A tryptophan on a helix of a YfbM family protein from Nocardia thailandica was the most distinctive residue of the site this minibinder faced. Around it lay small hydrophobic residues and several acidic side chains. All structures and binding effects described here came from computational prediction, with none measured in a laboratory.

Target sequence, possibly one domain of the protein: MGVTMSFARIALDDLRRMLDDAAWGEEFLARFTPPEGDPDGDLDKAWGGLDFLLTAAEAGVDLCHAGIPLESGGGRYTAWRPKLVAATAERLGGLTFDELAGHYDPPAMEAAEVYPPIWARDGGDALPYLRAGYRDLVAIFAHAARSGYPLLQRCG

Starting binder: MKYSREEIERMLQEVKELYKSKDLEEAIEEVAKKYNVPPKYLLIVFGVAYRQILFPQGLAREYRKYRKEARKAAKKFGVNPDLYAYDDDDD

Predicted structure:
Amino acid sequence: MGVTMSFARIALDDLRRMLDDAAWGEEFLARFTPPEGDPDGDLDKAWGGLDFLLTAAEAGVDLCHAGIPLESGGGRYTAWRPKLVAATAERLGGLTFDELAGHYDPPAMEAAEVYPPIWARDGGDALPYLRAGYRDLVAIFAHAARSGYPLLQRCG
Amino acid sequence: MKYSREEIERMLQEVKELYKSKDLEEAIEEVAKKYNVPPKYLLIVFGVAYRQILFPQGLAREYRKYRKEARKAAKKFGVNPDLYAYDDDDD
């Protein structure tokens, strides 16, 4: 229950075809599973808090609105092309979670309605959750960037 | 430091209201002066609030317009403009 966000590596040709042919994209997404052996790119519900921390750190990473929204899959999918993936991986690699955690600010996060509305409730107890999400985010982007792959983002 | 949730909520609501009729730079500067807070702080926190309200509702055009204005405001207020550096309209 709730809104989750995940990233998975896809083949460049599959991404291009989805952008060109929404009906094909529907069939592709119906059978798609993340490649075996890849890092787990599932951020669960951590994406809103990570978005706040990355923004406050001025990282140049926009989890919510970067990439190209796909017409396939009911509006839940976004394509991150290889150039954007590589740039994002570089930006993430320049920031430790400890640096990001310095920006943790439950009053500001609550005032900004950062999803999910748990930050004042949980205070510092939410930091391990954000740390695990950040580790997974860094790993999937670095993995895809090393081989020049795009990423398929699902949110919903 | 400094600001309660309620104070921040009030400031963000005022920026949102002014932004209906002024550009983002003007809205941020006016509220920051009124409350004696750094414009950089408001730009960042308002930016998060605004982007998450629009997400995942698919209001990408509205967010892209905001992003352009936010990059301009960032340069004036000493926020790293690379915060808004990607461009999903270019290959």

The binder's helix 3 ran past that tryptophan, target W47, and the nearby D51 and T55. Helix 1 lay against target A111, while helix 4 and the tail met the target's loops. Every change below was made in the binder, on the running best, which began as the starting design.

## Trial 1: Helix 1 and the tail

For the variant with R5->F, E9->P and Y86->F, predicted binding was far weaker than the running best's, and it was dropped. In helix 1, R5 had formed a salt bridge with target E110 and packed against P107 and A111, whereas phenylalanine reached only P107. P9 still touched target A111, but proline lacks the backbone NH that a helix needs. In the tail, F86 lost the tyrosine's contacts with target D62, A66 and L84. Any of these could have contributed.

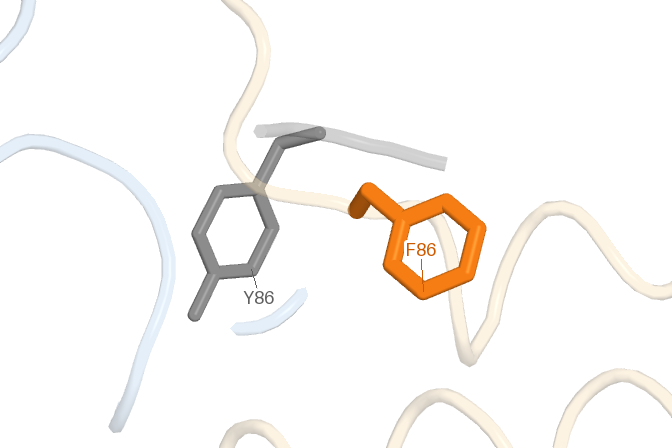
Y86->F, with the old binder laid onto the new pose, the old side chain gray and the new one orange; no target residue, otherwise blue, was close enough to draw. In every panel, a dashed line is a polar contact in that particular model; a bond that most other predictions lack is treated as absent in the text.

## Trial 2: Positions 45 and 80

V45->Y with N80->K was predicted to weaken binding greatly and was not kept. V45 in helix 3 had only grazed target A108 and A112, while tyrosine packed against F52 and A108. In the loop, K80 preserved the backbone hydrogen bond and packing with target E58. The contacts did not explain the loss.

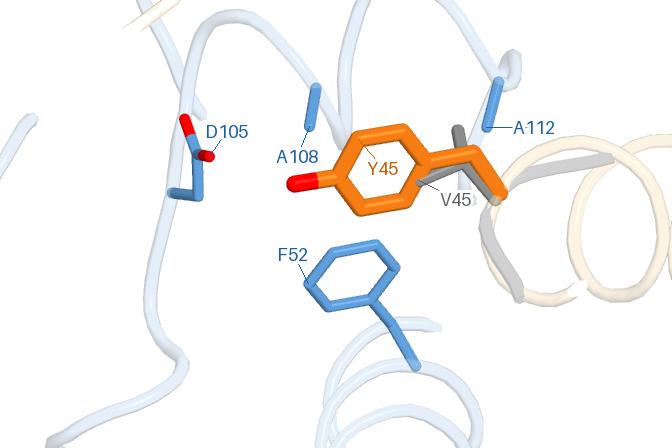
V45->Y with target F52, D105, A108 and A112.

## Trial 3: Helix 4 and the tail

It seemed from the model that Y63->M, Y86->S and D91->S left affinity much lower, so they were discarded. The variant could not be placed reliably on the target. Y63 in helix 4 had hydrogen-bonded to target D62 and rested on H65, and methionine has neither the hydroxyl nor the ring. The serines removed the bulk of Y86 and the charged side chain that had paired with target R81.

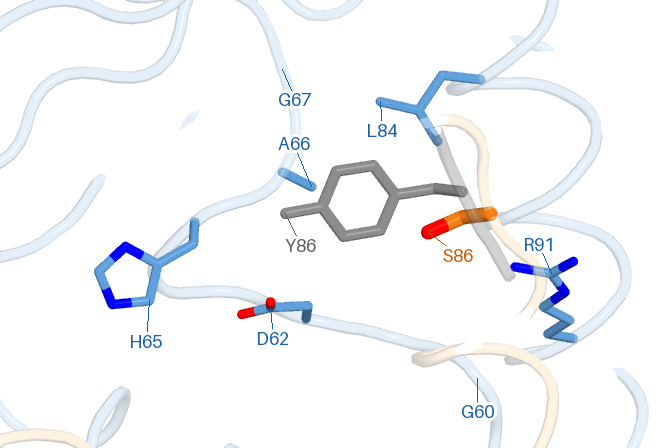
Y86->S laid onto the earlier pose, with target residues including D62, A66 and L84.

## Trial 4: The loop after helix 4

Carrying V79->A, L83->N and A85->K, the modelled complex appeared far less stable, and the running best stood. V79 had packed on target E58 and L83 on T55, while A85 had no lasting contact. The changes reduced the loop's hydrophobic surface, but with no dependable binding arrangement to inspect, the cause remained open.

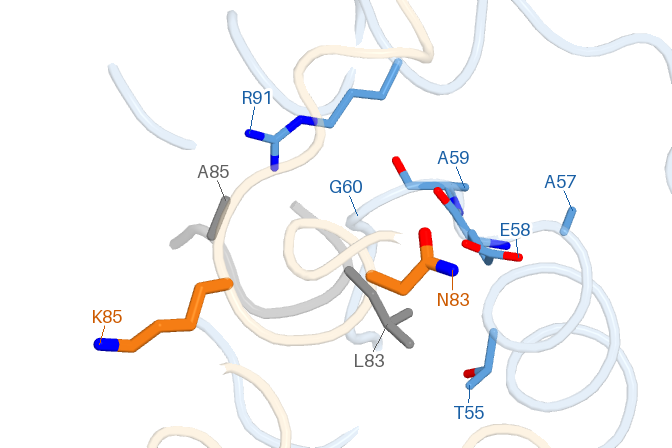
L83->N and A85->K laid onto the earlier pose, with target residues including T55, E58 and G60.

## Trial 5: Positions 5, 55 and 82

The predicted effect of R5->T, F55->Q and D82->S on binding was negative, and they were set aside. F55 in helix 3 had nestled among target M5, W47, C64, H65 and C155. Glutamine hydrogen-bonded to the C64 backbone and still touched C155, but lost M5, W47 and H65, suggesting that this largely hydrophobic pocket preferred a ring. T5 also gave up the salt bridge to target E110. In the loop, S82 merely brushed target G60, as before.

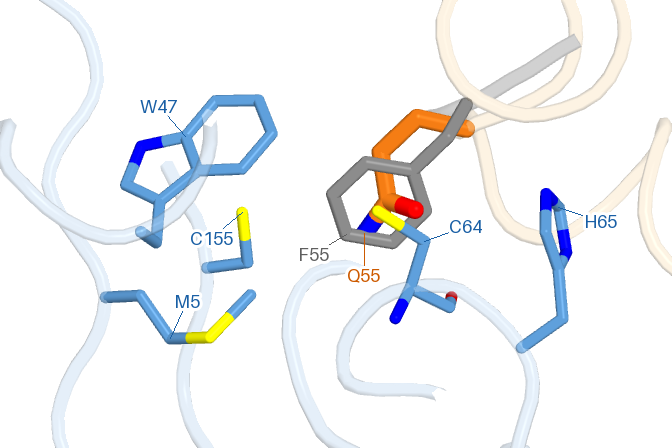
F55->Q with target M5, W47, C64, H65 and C155.

## Trial 6: Positions 44 and 52

With I44->L and Q52->Y, both in helix 3, the complex was expected to form much less readily, and neither was retained. Leucine kept target T55 but lost A56 and E58. Q52 had packed on target W47 and V114 while hydrogen-bonding to D51 and the backbones of G48 and Y115. Tyrosine extended the packing but kept only the G48 bond. An amide both donates and accepts hydrogen bonds, which probably suited this spot better than extra bulk.

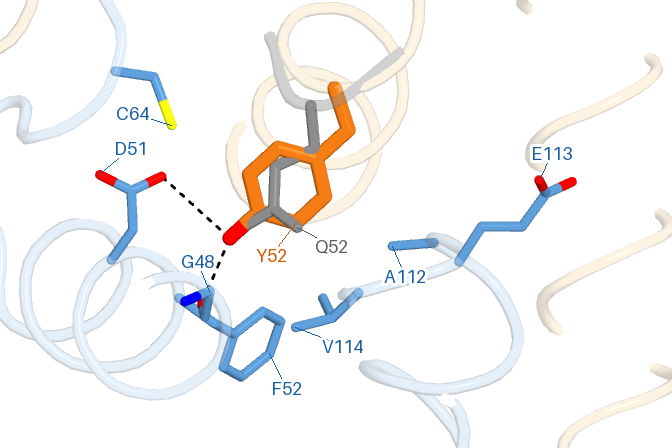
Q52->Y with target residues including G48, D51, C64 and V114.

## Trial 7: Positions 63, 82 and 91

For Y63->L, D82->E and D91->N, expected binding fell far below the running best's, which stayed in place. No convincing complex emerged. Leucine, like methionine earlier, could not supply the Y63 hydrogen bond to target D62. At the tail's end, asparagine removed the side-chain charge that had met target R81, while E82 lengthened a residue hardly in contact.

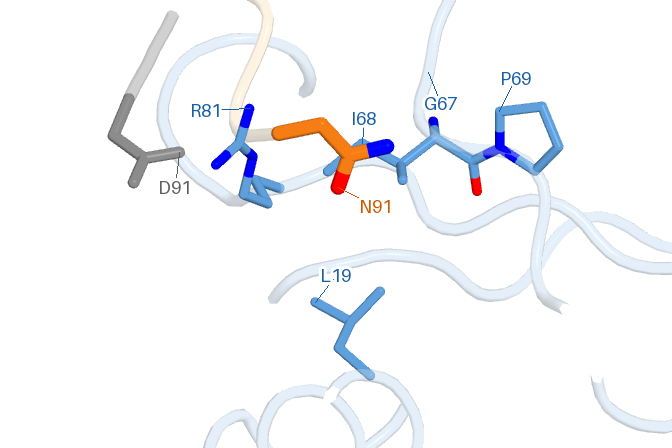
D91->N laid onto the earlier pose, with target residues including I68, P69 and R81.

## Trial 8: Positions 29 and 79

E29->D with V79->A was computed to weaken binding sharply and was abandoned. The binder's placement was again uncertain. E29 in helix 2 had no stable target contact, though aspartate is a poorer helix former. V79->A had now appeared in two unsuccessful variants, hinting that valine's packing on target E58 helped seat the loop, but it was never tested alone.

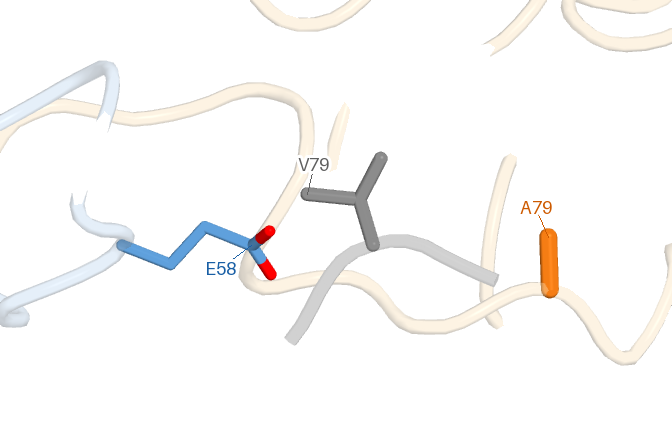
V79->A laid onto the earlier pose, with target E58.

## Trial 9: Positions 48 and 67

The prediction suggested that V48->Y and R67->Y left affinity far lower, so the running best remained. V48 in helix 3 had fitted against target F52 and T55. Y48 instead touched target D51, F52 and V114 and hydrogen-bonded to the G48 backbone, while binder Q52 lost its bonds to target G48 and D51. The larger ring seemed to have crowded its neighbor. In helix 4, Y67 gained a hydrogen bond to target D62, apparently too little to compensate.

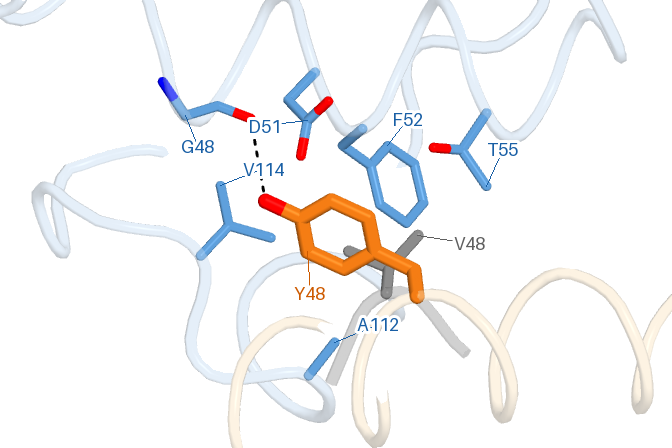
V48->Y with target residues including G48, D51, F52 and T55.

## Trial 10: Positions 12 and 45

Carrying L12->Y and V45->P, the complex appeared much less stable in the model, and both were rejected. Its geometry was too uncertain to read. L12 in helix 1 had lain against target A111 and A112, where tyrosine may have been too bulky. Proline at 45 could also have distorted helix 3, which carried the central contacts.

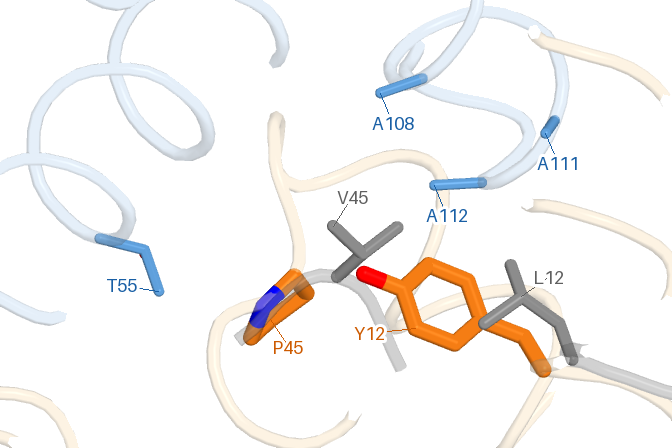
V45->P and L12->Y laid onto the earlier pose, with target T55, A108, A111 and A112.

## Trial 11: Positions 44, 51 and 83

The computed effect of I44->Y, R51->Q and L83->K was strongly negative, and none was kept. The model found no trustworthy docking. R51 in helix 3 had formed salt bridges with target D51 and D62 and hydrogen bonds with T55 and H65. Shorter, neutral glutamine could not reproduce those bridges. The other changes put a large ring and a charge where I44 and L83 had packed on target T55.

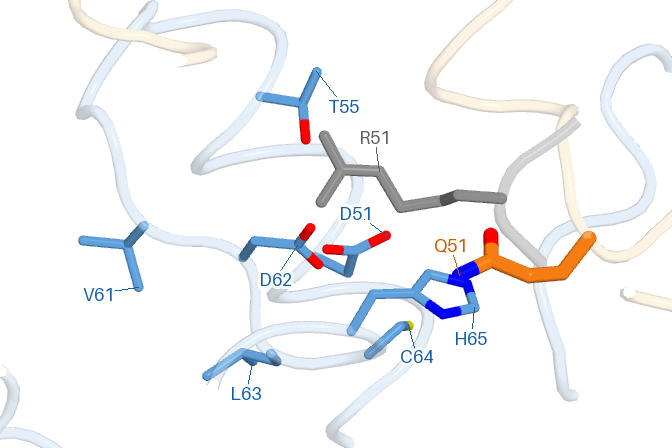
R51->Q laid onto the earlier pose, with target residues including D51, T55, D62 and H65.

## Trial 12: Positions 5, 55 and 63

After R5->G, F55->K and Y63->H, the complex was predicted to form far less readily, leaving the running best unchanged. G5 scarcely reached the target, and the rest of helix 1 lost some packing on target A111. K55 hydrogen-bonded to target C64, T78 and Q153 but, like glutamine, left M5, W47 and H65. H63 traded its bond with target D62 for bonds with H65. The new polar contacts apparently did not repay what was lost.

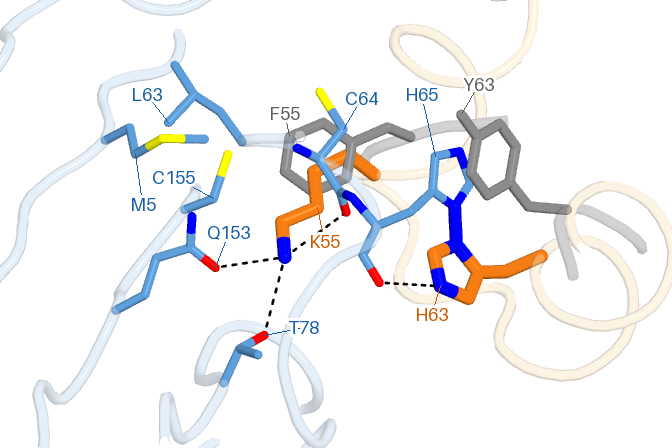
F55->K and Y63->H with target residues including M5, C64, H65, T78 and Q153.

## Trial 13: Positions 3, 48 and 52

For Y3->F, V48->L and Q52->N, predicted binding was much weaker than the running best's, and the variant was dropped. It had no well-defined position on the target. Y3, in the opening loop, had only skimmed target P107, so suspicion fell on helix 3. Leucine enlarged the side chain against target F52 and T55, and asparagine may have been too short for the hydrogen bonds of Q52.

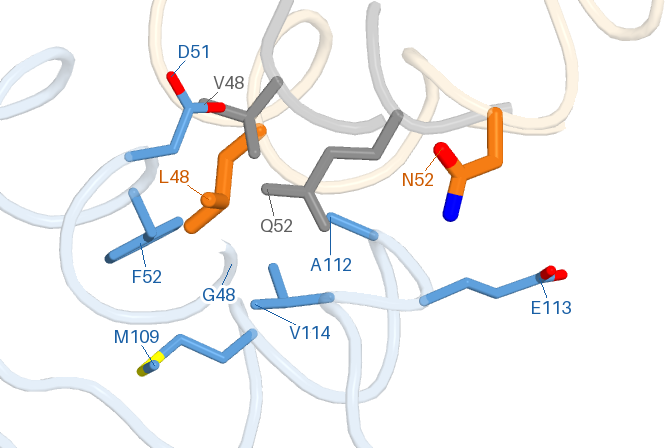
Q52->N and V48->L laid onto the earlier pose, with target residues including G48, D51, F52 and V114.

## Trial 14: Positions 44, 55 and 82

I44->V, F55->D and D82->H were predicted to weaken binding severely and went no further. No reliable complex was obtained. Aspartate put a negative charge where F55 had filled the pocket by target W47, plausibly a costly burial. Valine shortened the side chain facing target T55 and A56, while H82 altered a peripheral loop position.

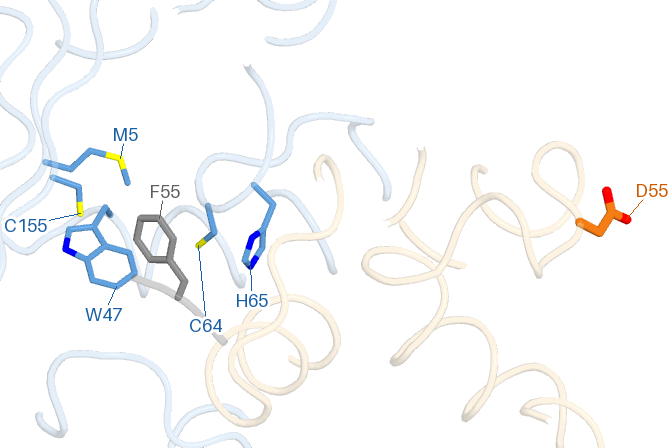
F55->D laid onto the earlier pose, with target M5, W47, C64, H65 and C155.

## Trial 15: Positions 48, 80 and 86

In the model, V48->I, N80->F and Y86->M seemed to leave affinity far lower, and they were discarded. The binder's orientation was unresolved. Isoleucine added bulk against target F52 and T55, phenylalanine placed a hydrophobic ring beside target E58, and methionine replaced the ring that had lain on target D62 and A66. Their shares of the loss could not be separated.

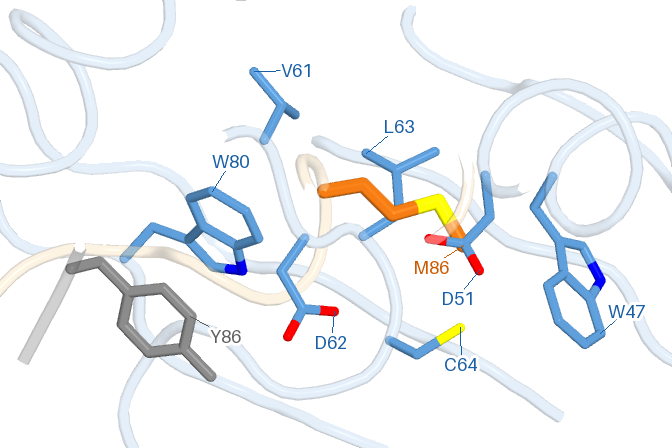
Y86->M laid onto the earlier pose, with target residues including W47, D51, D62 and C64.

## Trial 16: Positions 60, 83 and 87

Carrying A60->R, L83->N and D87->E, the modelled complex appeared more stable, and this variant became the running best. A60 in helix 4 had made no steady contact, but arginine reached the target's H65 and G67 backbones and packed on P69. N83 kept the loop's packing on target T55, added E58, and hydrogen-bonded to the T55 and G60 backbones. The longer E87 touched target I68 and formed a salt bridge with R81, replacing that of binder D91. Binder D82 also paired with target R91.

Exposed backbone groups offer polar side chains ready partners, which may explain the gain. No change was isolated, however, and L83->N had fared poorly in different company in trial 4.

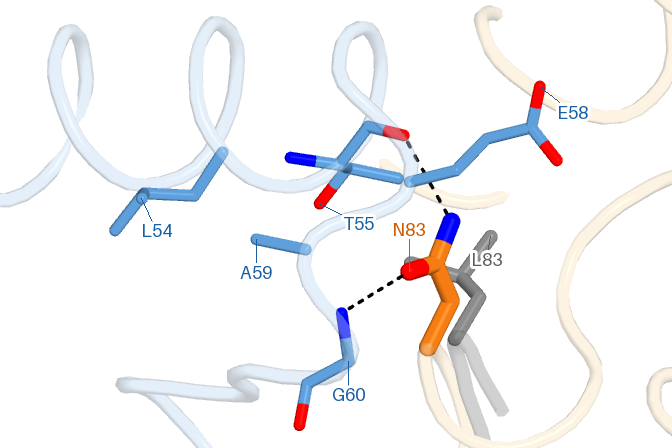
L83->N with target L54, T55, E58, A59 and G60.

## Trial 17: Positions 8 and 56

The predicted effect of I8->T and P56->L was positive, and both joined the running best. In helix 1, T8 kept target A111 but lost A108. P56 in helix 3 had made no lasting contact, whereas leucine packed against target V3, W47 and Y115. Covering this hydrophobic patch next to binder F55 was a plausible source of the gain, though the two changes were not tested separately.

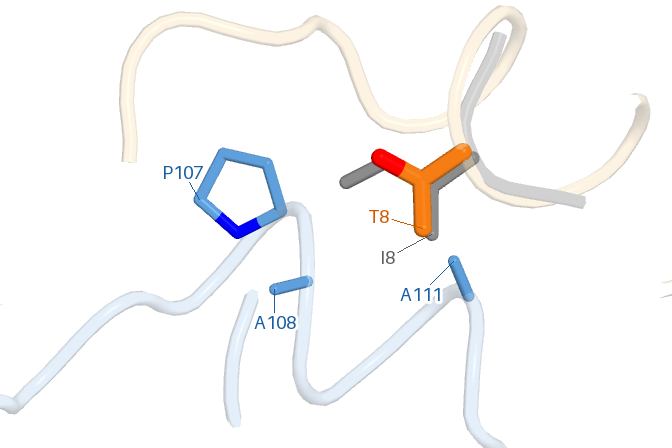
I8->T with target P107, A108 and A111.

## Trial 18: Positions 51 and 87

With R51->V and E87->R, the complex was expected to form much less readily, and neither was kept. V51 only grazed target C64 and H65, losing the salt bridges to D51 and D62 and the hydrogen bonds to T55 and H65. Binder L56 and N80 lost contacts too. E87 had by now been only lightly in touch with the target, and R87 made no steady contact. As in trial 11, leaving the acidic pair without its arginine was the likely cost.

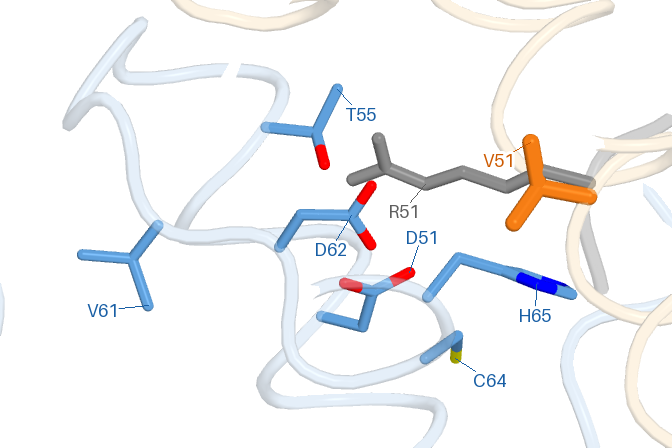
R51->V with target D51, T55, V61, D62, C64 and H65.

## What the target wanted

The overall best design came from trial 17 and carried I8->T, P56->L, A60->R, L83->N and D87->E. Its interface was confidently modelled, and its predicted binding was far better than the starting design's.

Final binder: MKYSREETERMLQEVKELYKSKDLEEAIEEVAKKYNVPPKYLLIVFGVAYRQILFLQGLRREYRKYRKEARKAAKKFGVNPDNYAYEDDDD

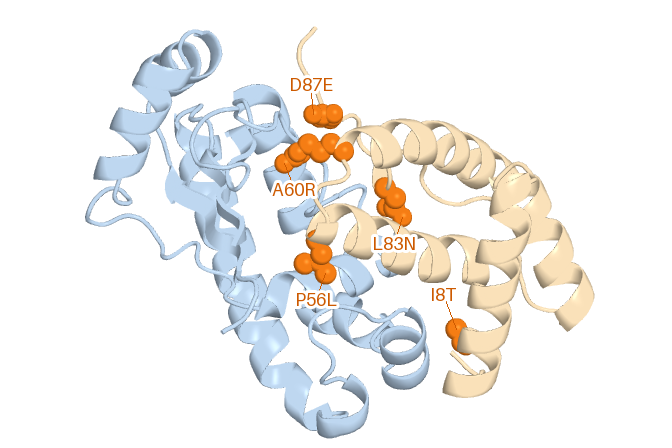
The whole final complex, with the target pale blue, the binder pale orange and the side chains differing from the start as orange spheres.

Because changes always came in groups, each preference was an inference. The predictions favored an interface centered on helix 3: arginine at 51 for target D51 and D62, glutamine at 52 for hydrogen bonds to target D51 and nearby backbone, and phenylalanine at 55 with leucine at 56 around target W47. Compact, branched I44 and V48 suited the surface around target T55.

At the edges, the favored design had R5 and L12 against target A111, R60 on target P69, and Y63 bonded to target D62. In the loop, V79 and N80 met target E58, N83 bonded to the target backbone, and acidic residues faced target R81 and R91, with binder D88 and D82 finally supplying those bridges.

The predictions disfavored variants that removed the charge at 51, resized Q52, enlarged V48, put polar or charged residues at 55, replaced Y63, or introduced proline into a helix. Extra contacts tended not to help when they displaced those already at the center.